Minibinder design against a Sphingobacterium lipocalin-like protein

The target is a lipocalin-like domain-containing protein from an unclassified Sphingobacterium.

Target sequence: MMIKKSNDKFFILLLSLILVISCRNPVKETLRGNWIIQSMNHDSEDILHTLEANMMSFHKNGECSFARTSKDRLGLGSWYFIKDTLVIDGGISPFSGKYLVEVKTDEDEVLIHLRSAETDIKATKMLLSF

Starting binder sequence: DDDEEIEEMIEEMRKKMAKYAKKNGMDYKDPEALFTDKTLKNNFEFMKEMWEKENKDKEISNEDIYKMLFQYLKFIFRIEDRREQQ

Predicted starting complex, target first:
Amino acid sequence: MMIKKSNDKFFILLLSLILVISCRNPVKETLRGNWIIQSMNHDSEDILHTLEANMMSFHKNGECSFARTSKDRLGLGSWYFIKDTLVIDGGISPFSGKYLVEVKTDEDEVLIHLRSAETDIKATKMLLSF
Amino acid sequence: DDDEEIEEMIEEMRKKMAKYAKKNGMDYKDPEALFTDKTLKNNFEFMKEMWEKENKDKEISNEDIYKMLFQYLKFIFRIEDRREQQ
Repeated sequence: MMIKKSNDKFFILLLSLILVISCRNPVKETLRGNWIIQSMNHDSEDILHTLEANMMSFHKNGECSFARTSKDRLGLGSWYFIKDTLVIDGGISPFSGKYLVEVKTDEDEVLIHLRSAETDIKATKMLLSF
Repeated sequence: DDDEEIEEMIEEMRKKMAKYAKKNGMDYKDPEALFTDKTLKNNFEFMKEMWEKENKDKEISNEDIYKMLFQYLKFIFRIEDRREQQ
């Protein structure tokens, strides 16, 4: 009975498919998580002090959560990539847009710079330790 | 009341930051110059909401949120201290 031979070929094919699917955008992997916003400009104006919280999060399910502003209390949006461009879609005006994303890893810091036509954000990744 | 508890935790956090800066020989900076009490309280609540969103089956205590926020404040405070010395 040669069932082992047939199962091995199927298993190898399945593993190969999984590996191809797992070739993900490394920027997208780094972006997932929680961030402390260190600077934020909107329409060339420094608006960091207007945020109720200086944090933002990008979740696995394509949702993102932003620092609440006095104007928008929900702070929820969607995020995805079109090629190398990060798209943030949602109800929070200063965060919505299409961003060029730059990542810098420096020893024990992960830094990100998000730049759109209207908004410039610099943030440091939060290290979760429990 | 959660607001009162969080405000007490923020005051304790500021005291610990002052001790941390003194112990490490850093130039002391008023944490309010970097983060207002309102911003710290909102950061506390944001972290709790995000933790619970990512961990639907588990709650997180205010003490655990406090510990995480304190670690991030130390980290940010060091970054700002280095930038001002350059």

All structures and binding changes described here come from computation, not from laboratory measurement.

Replacing Glu49 with Ala and Lys53 with Tyr renders the binder more potent in prediction. The starting binder has no reliable placement on the target, but this variant does. In its second helix, Ala49 rests against target Leu74, while Tyr53 lies on His59 and hydrogen bonds to Asn61 and Glu63. Either replacement could be responsible, and the pair becomes the working design.

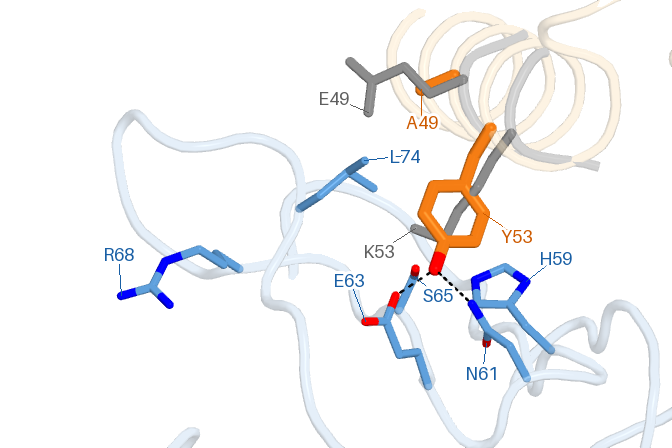
Lys53 to Tyr and Glu49 to Ala near target His59, Asn61, Glu63 and Leu74, with old side chains gray, new ones orange and target residues blue. Here and below, any dashes link polar atoms that lie close in one sampled model; the text counts only contacts that most of the models share.

Introducing Met68 to Val in the third helix leaves predicted affinity about the same. Both side chains touch target Phe130, so a shorter hydrophobic group seems sufficient. Met68 stays.

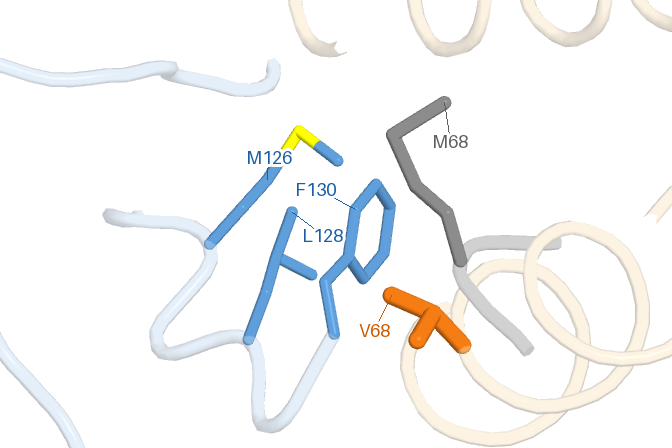
Met68 to Val beside target Met126, Leu128 and Phe130.

For the Asn43 to Gly and Asn55 to Pro variant, predicted affinity falls sharply. Binder Asn43 had touched target Ala53 and Met55 and hydrogen bonded to the Asn54 backbone, whereas binder Asn55 had no lasting contact. The variant cannot be placed reliably. Glycine and proline both tend to destabilize helices, so either may disturb the second helix.

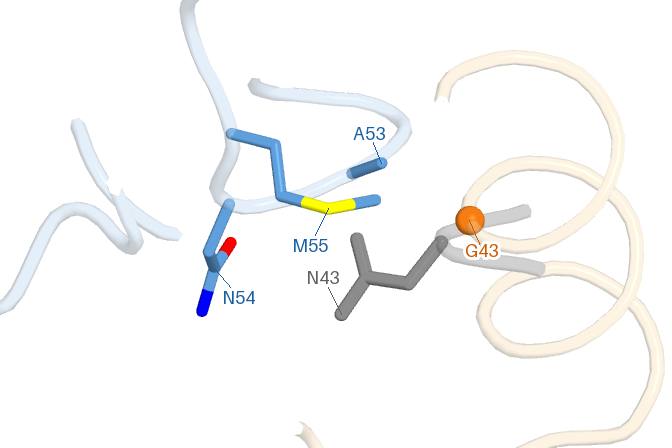
Asn43 to Gly beside target Ala53, Asn54 and Met55.

Asn42 to Glu with Ala49 to Gly renders the binder far less potent in the model. Asn42 had hydrogen bonded to the backbone of target Glu52, Ala49 had touched Leu74, and now the binding position is uncertain. Glu42 may be repelled by target Glu52, while Gly49 gives up a methyl group and may loosen the helix.

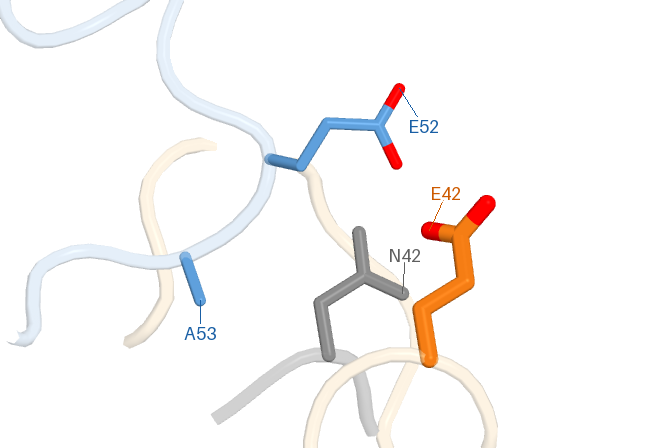
Asn42 to Glu beside target Glu52 and Ala53.

Introducing Phe46 to Leu and Tyr72 to Trp lowers predicted affinity, again leaving no dependable placement. Phe46 had filled a site formed by target Met55, Met56, Ser65, Phe66, Ala67 and Leu74, and Tyr72 had touched Ile36. Leucine may be too small to stand in for the ring, though the pair cannot be separated here.

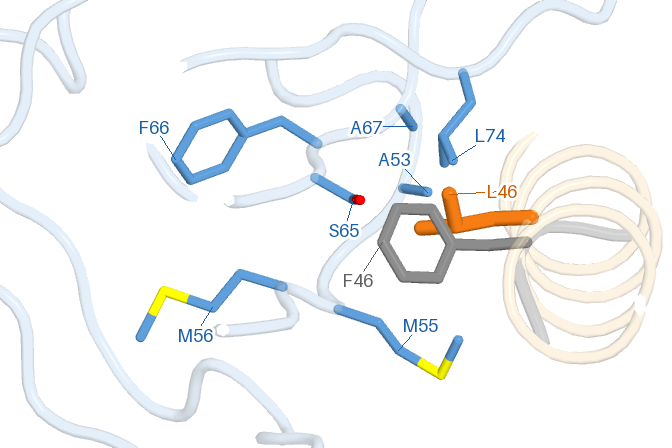
Phe46 to Leu among target Met55, Met56, Phe66, Ala67 and Leu74.

With Asn43 to Phe and Phe46 to Trp, modelled affinity falls and the binder has no settled position. Phenylalanine cannot make the side-chain hydrogen bonds of asparagine, and tryptophan may overfill the site at 46. Enlarging both residues, one helical turn apart, could also crowd target Met55.

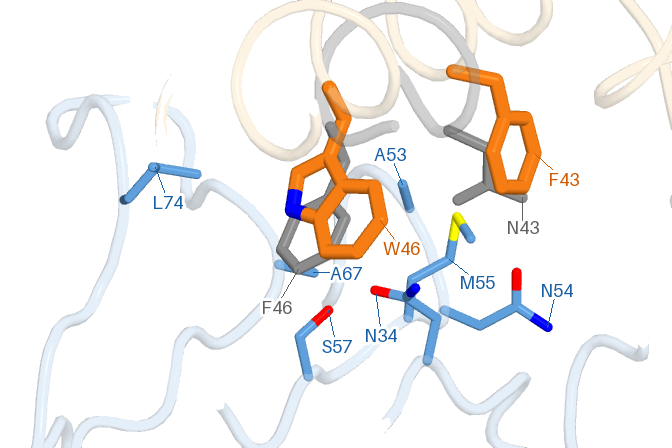
Phe46 to Trp and Asn43 to Phe near target Asn54, Met55, Ala67 and Leu74.

Phe35 to Tyr with Asn55 to Thr makes the binder neither more nor less potent in prediction. Loop residue 35 loses its contact with target Asn54, and 55 still has no regular partner. Elsewhere, Met50 reaches target Phe130, and Arg78 and Arg82 form salt bridges with Asp108 and Glu107. These bring no net benefit, and the working design stands.

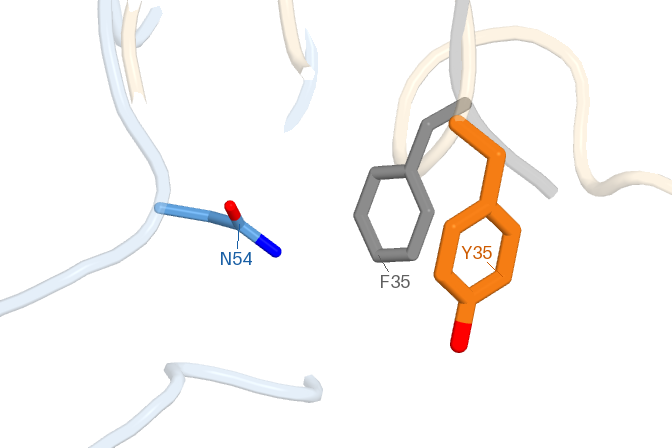
Phe35 to Tyr beside target Asn54.

Introducing Thr39 to Leu and Glu45 to Gln keeps predicted affinity level. Leu39 picks up a contact with target Ala53, while residue 45 loses a faint one with Arg73. Both seem peripheral, and neither is kept.

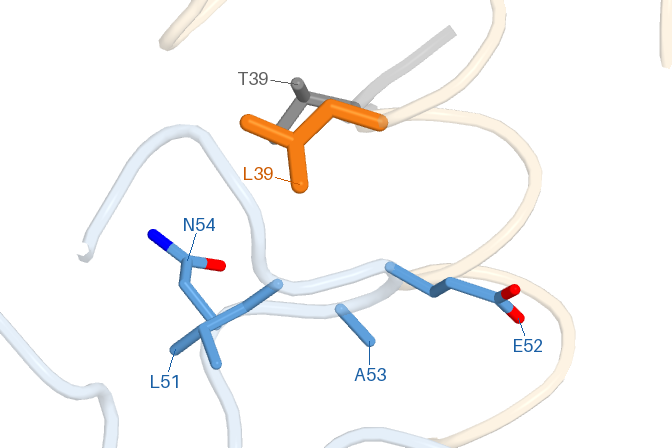
Thr39 to Leu near target Glu52, Ala53 and Asn54.

For the Met50 to Val variant, predicted affinity rises. Methionine had touched target Ser57 and Ser65, and valine retains only Ser57, but binder Phe46 now reaches Ser57 and Tyr53 reaches Leu74. The shorter side chain probably lets these flanking rings settle closer. Val50 joins the working design.

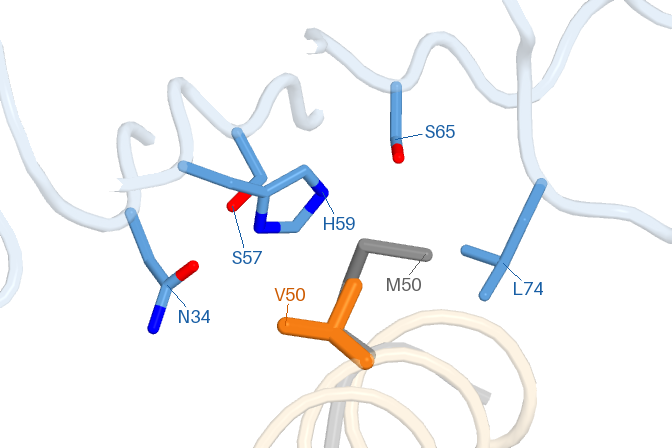
Met50 to Val near target Ser57, Ser65 and Leu74.

Leu34 to Ala with Tyr72 to Trp leaves modelled potency much as it was. Residue 34 loses a backbone hydrogen bond to target Asn54. Trp72 spreads over Ile36 and Thr124 through Leu127 but lacks the tyrosine's hydrogen bonds to the Leu127 and Leu128 backbone. Neither is kept, although this tolerance of Trp72 points to Leu46 as the likelier problem in their earlier pairing.

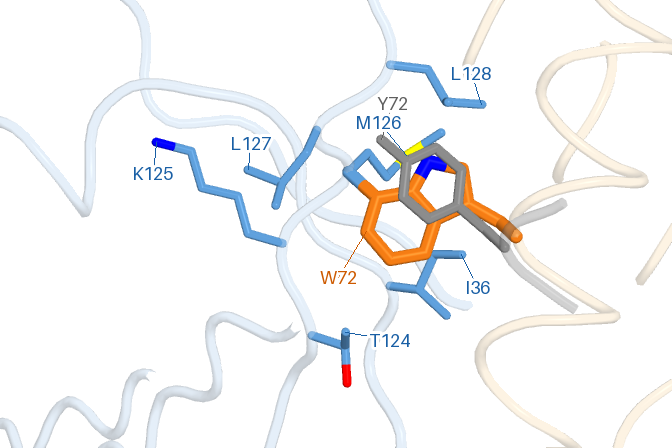
Tyr72 to Trp beside target Ile36 and Thr124 through Leu128.

Introducing Phe46 to Tyr and Gln71 to Glu raises predicted affinity, and both are carried forward. Tyr46 keeps most of the ring's packing and adds hydrogen bonds to target Ser57 and the backbone of Ser57 and Ser65. Val50 shifts from Ser57 to Phe130, while residue 71 touches Leu128 as before. The hydroxyl, finding polar partners within a partly hydrophobic site, is the likelier source of the gain.

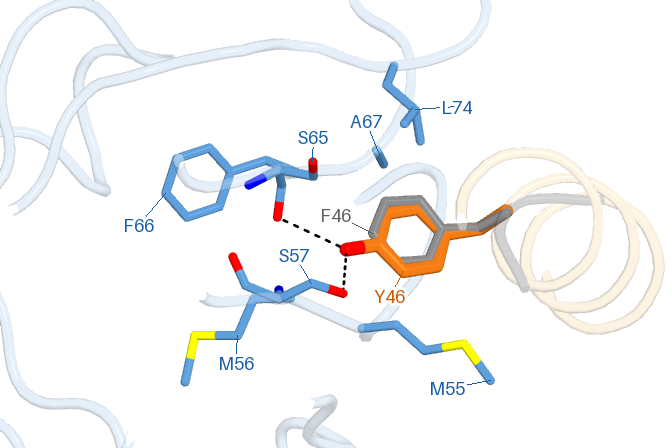
Phe46 to Tyr among target Met55, Ser57, Ser65, Phe66 and Leu74.

For Met47 to Gln with Glu80 to Asp, computed affinity falls. Gln47 still touches target Met55 and Met126 but loses Phe130, as does Val50, and Tyr53 loses its hydrogen bond to Asn61. Residue 80 only grazes Gln38 in either form. A polar amide probably suits this hydrophobic patch less well than methionine.

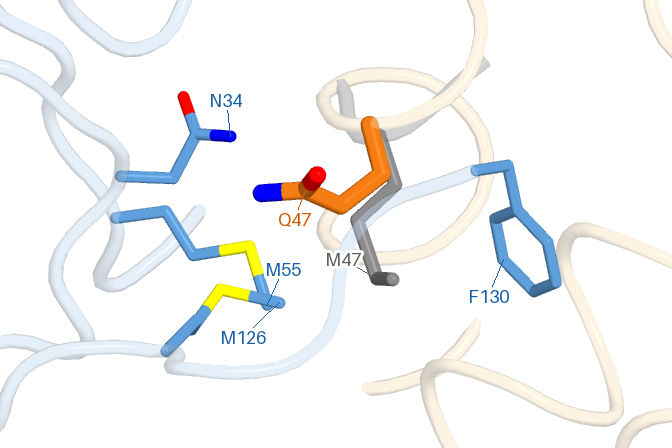
Met47 to Gln near target Met55, Met126 and Phe130.

Tyr46 to Leu with Leu69 to Phe renders the binder less potent in prediction. Leu46 reaches only target Ala53, Met55 and Ala67, giving up the tyrosine's hydrogen bonds and much of its packing. Phe69 loses a marginal contact with Met55. An underfilled site at 46 is the most plausible cause.

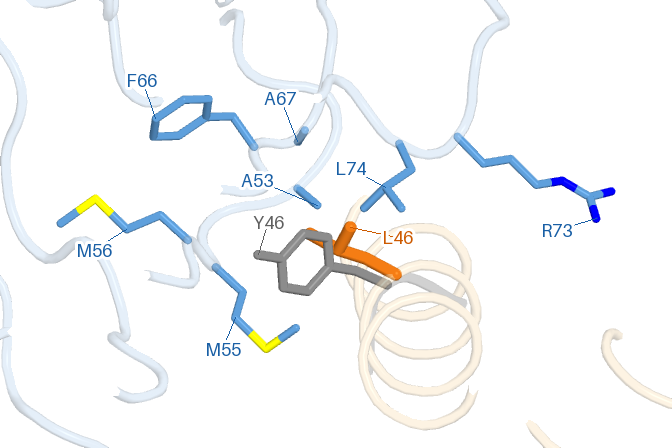
Tyr46 to Leu among target Ala53, Met55, Ala67 and Leu74.

Introducing Ala49 to Ile and Tyr53 to Leu lowers modelled affinity. Ile49 keeps target Leu74 but loses Arg73. Leu53 merely brushes Ser65 and Leu74, without the tyrosine's contact with His59 or its hydrogen bonds to Asn61 and Glu63. This polar edge seems to suit a ring with a hydroxyl, though extra bulk at 49 may also hurt.

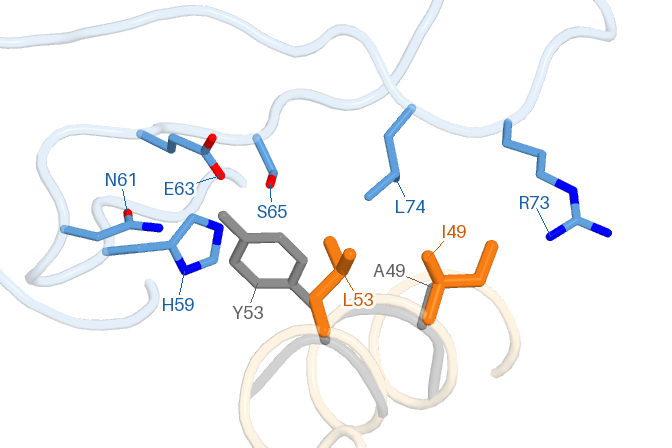
Tyr53 to Leu and Ala49 to Ile near target His59, Glu63, Arg73 and Leu74.

For the Phe35 to Val and Phe75 to Gln variant, predicted affinity rises, and both enter the working design. Residue 35 has no persistent contact before or after. Phe75 had lain against target Asp108, Glu109 and Thr124, whereas Gln75 hydrogen bonds to Glu109 and the backbone of Lys125 and Leu127, and touches Ile36 and Leu127. An amide likely matches these polar groups better, even though Arg78 loses its salt bridge to Asp108.

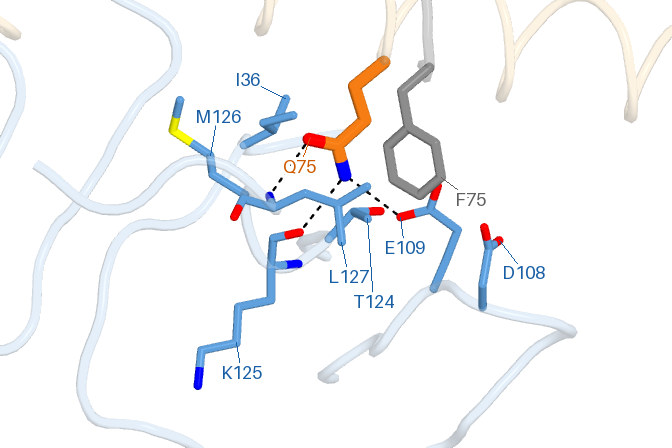
Phe75 to Gln near target Ile36, Glu109, Lys125 and Leu127.

Glu54 to Arg with Ile79 to Leu renders the binder more potent in the model, and both are kept. Binder residue 54 still touches target His59 but trades its hydrogen bond there for one to the Phe130 backbone, also packing against that residue. Phe130 ends the target chain, so its carboxylate may favor arginine over glutamate. Leu79 touches Glu109 and Thr124 as isoleucine did, and binder Glu52 gains a salt bridge to target Arg73.

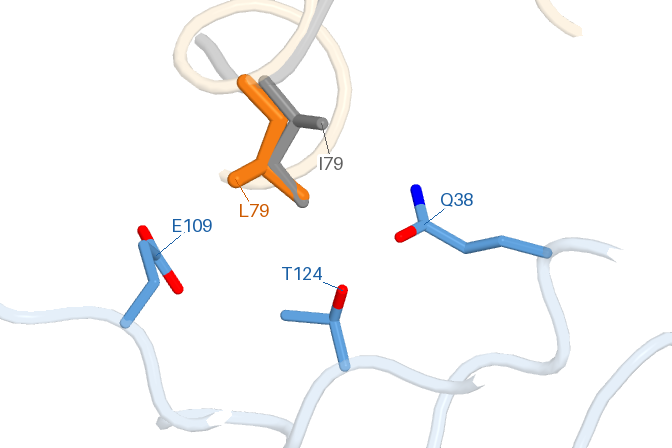
Ile79 to Leu near target Gln38, Glu109 and Thr124.

Introducing Leu34 to Ile and Thr39 to Lys keeps predicted affinity about level. Residue 34 stays clear of the target. Where threonine only grazed target Asn54, Lys39 lies along Glu52 through Asn54 and hydrogen bonds to the Leu51 backbone. The loss of the salt bridge to Arg73 may offset this, and the working design is unchanged.

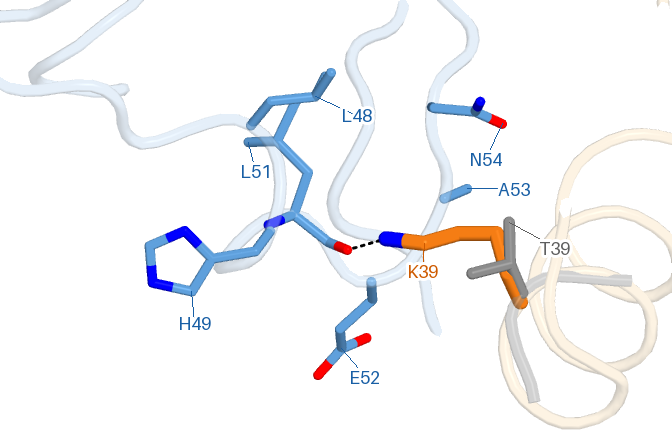
Thr39 to Lys near target Leu51, Glu52, Ala53 and Asn54.

With Tyr46 to Met and Ile76 to Met, predicted affinity falls. Met46 keeps some packing but loses target Met56, Ser65, Phe130 and the tyrosine's hydrogen bonds, and binder Asn43 lets go of target Asn54. Residue 76 touches Ile36 either way, so the missing ring and hydroxyl probably matter more.

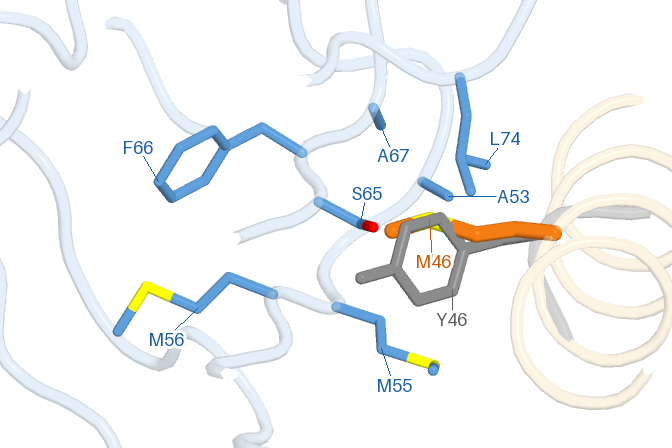
Tyr46 to Met among target Met55, Ser65, Phe66 and Leu74.

Thr39 to Lys alone renders the binder far less potent in prediction. Lysine again hydrogen bonds to the target Leu51 backbone and touches Glu52 and Ala53, while Tyr46 loses Phe130. The contacts do not explain so large a drop, particularly given the neutral result alongside Ile34. Thr39 stays.

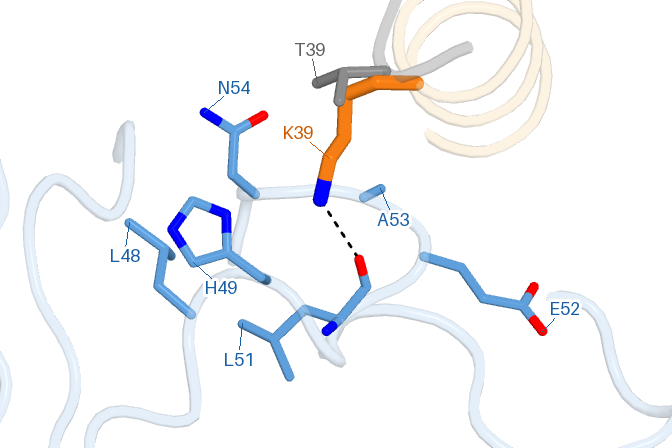
Thr39 to Lys beside target Leu51, Glu52 and Ala53.

The best design overall carries Val35, Tyr46, Ala49, Val50, Tyr53, Arg54, Glu71, Gln75 and Leu79. It is predicted to bind far better than the start, with a confidently modelled interface.

Final binder sequence: DDDEEIEEMIEEMRKKMAKYAKKNGMDYKDPEALVTDKTLKNNFEYMKAVWEYRNKDKEISNEDIYKMLFEYLKQIFRLEDRREQQ

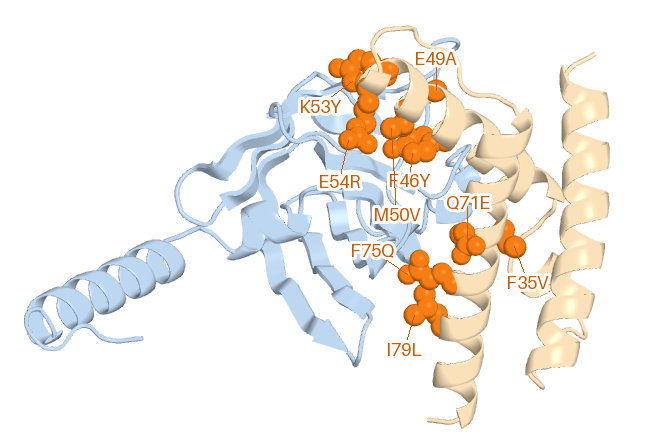
The final complex, with the target pale blue, the binder pale orange and side chains that differ from the start as orange spheres.

The predictions favor a binder whose second helix centers on Tyr46, filling the site between target Met55, Phe66 and Leu74 and hydrogen bonding to Ser57 and Ser65. Around it they favor asparagines at 42 and 43 for the target backbone, small residues at 49 and 50, hydrophobic Met47 against Met55 and Phe130, Tyr53 toward Glu63, and Arg54 at Phe130. On the third helix, nonpolar or aromatic residues at 68, 72, 76 and 79 cover target Phe130, Met126, Ile36 and Thr124. Gln75 supplies hydrogen bonds, and Arg78 and Arg82 meet the acidic stretch from Glu107 to Glu109.

The predictions disfavor Leu, Met or Trp at 46, Gln at 47, Leu at 53, Glu at 42, Phe at 43, glycine or proline in the second helix, and Lys39 on its own. Most of these preferences are inferred from paired replacements, with only the gain from Val50 and the loss from Lys39 seen in isolation.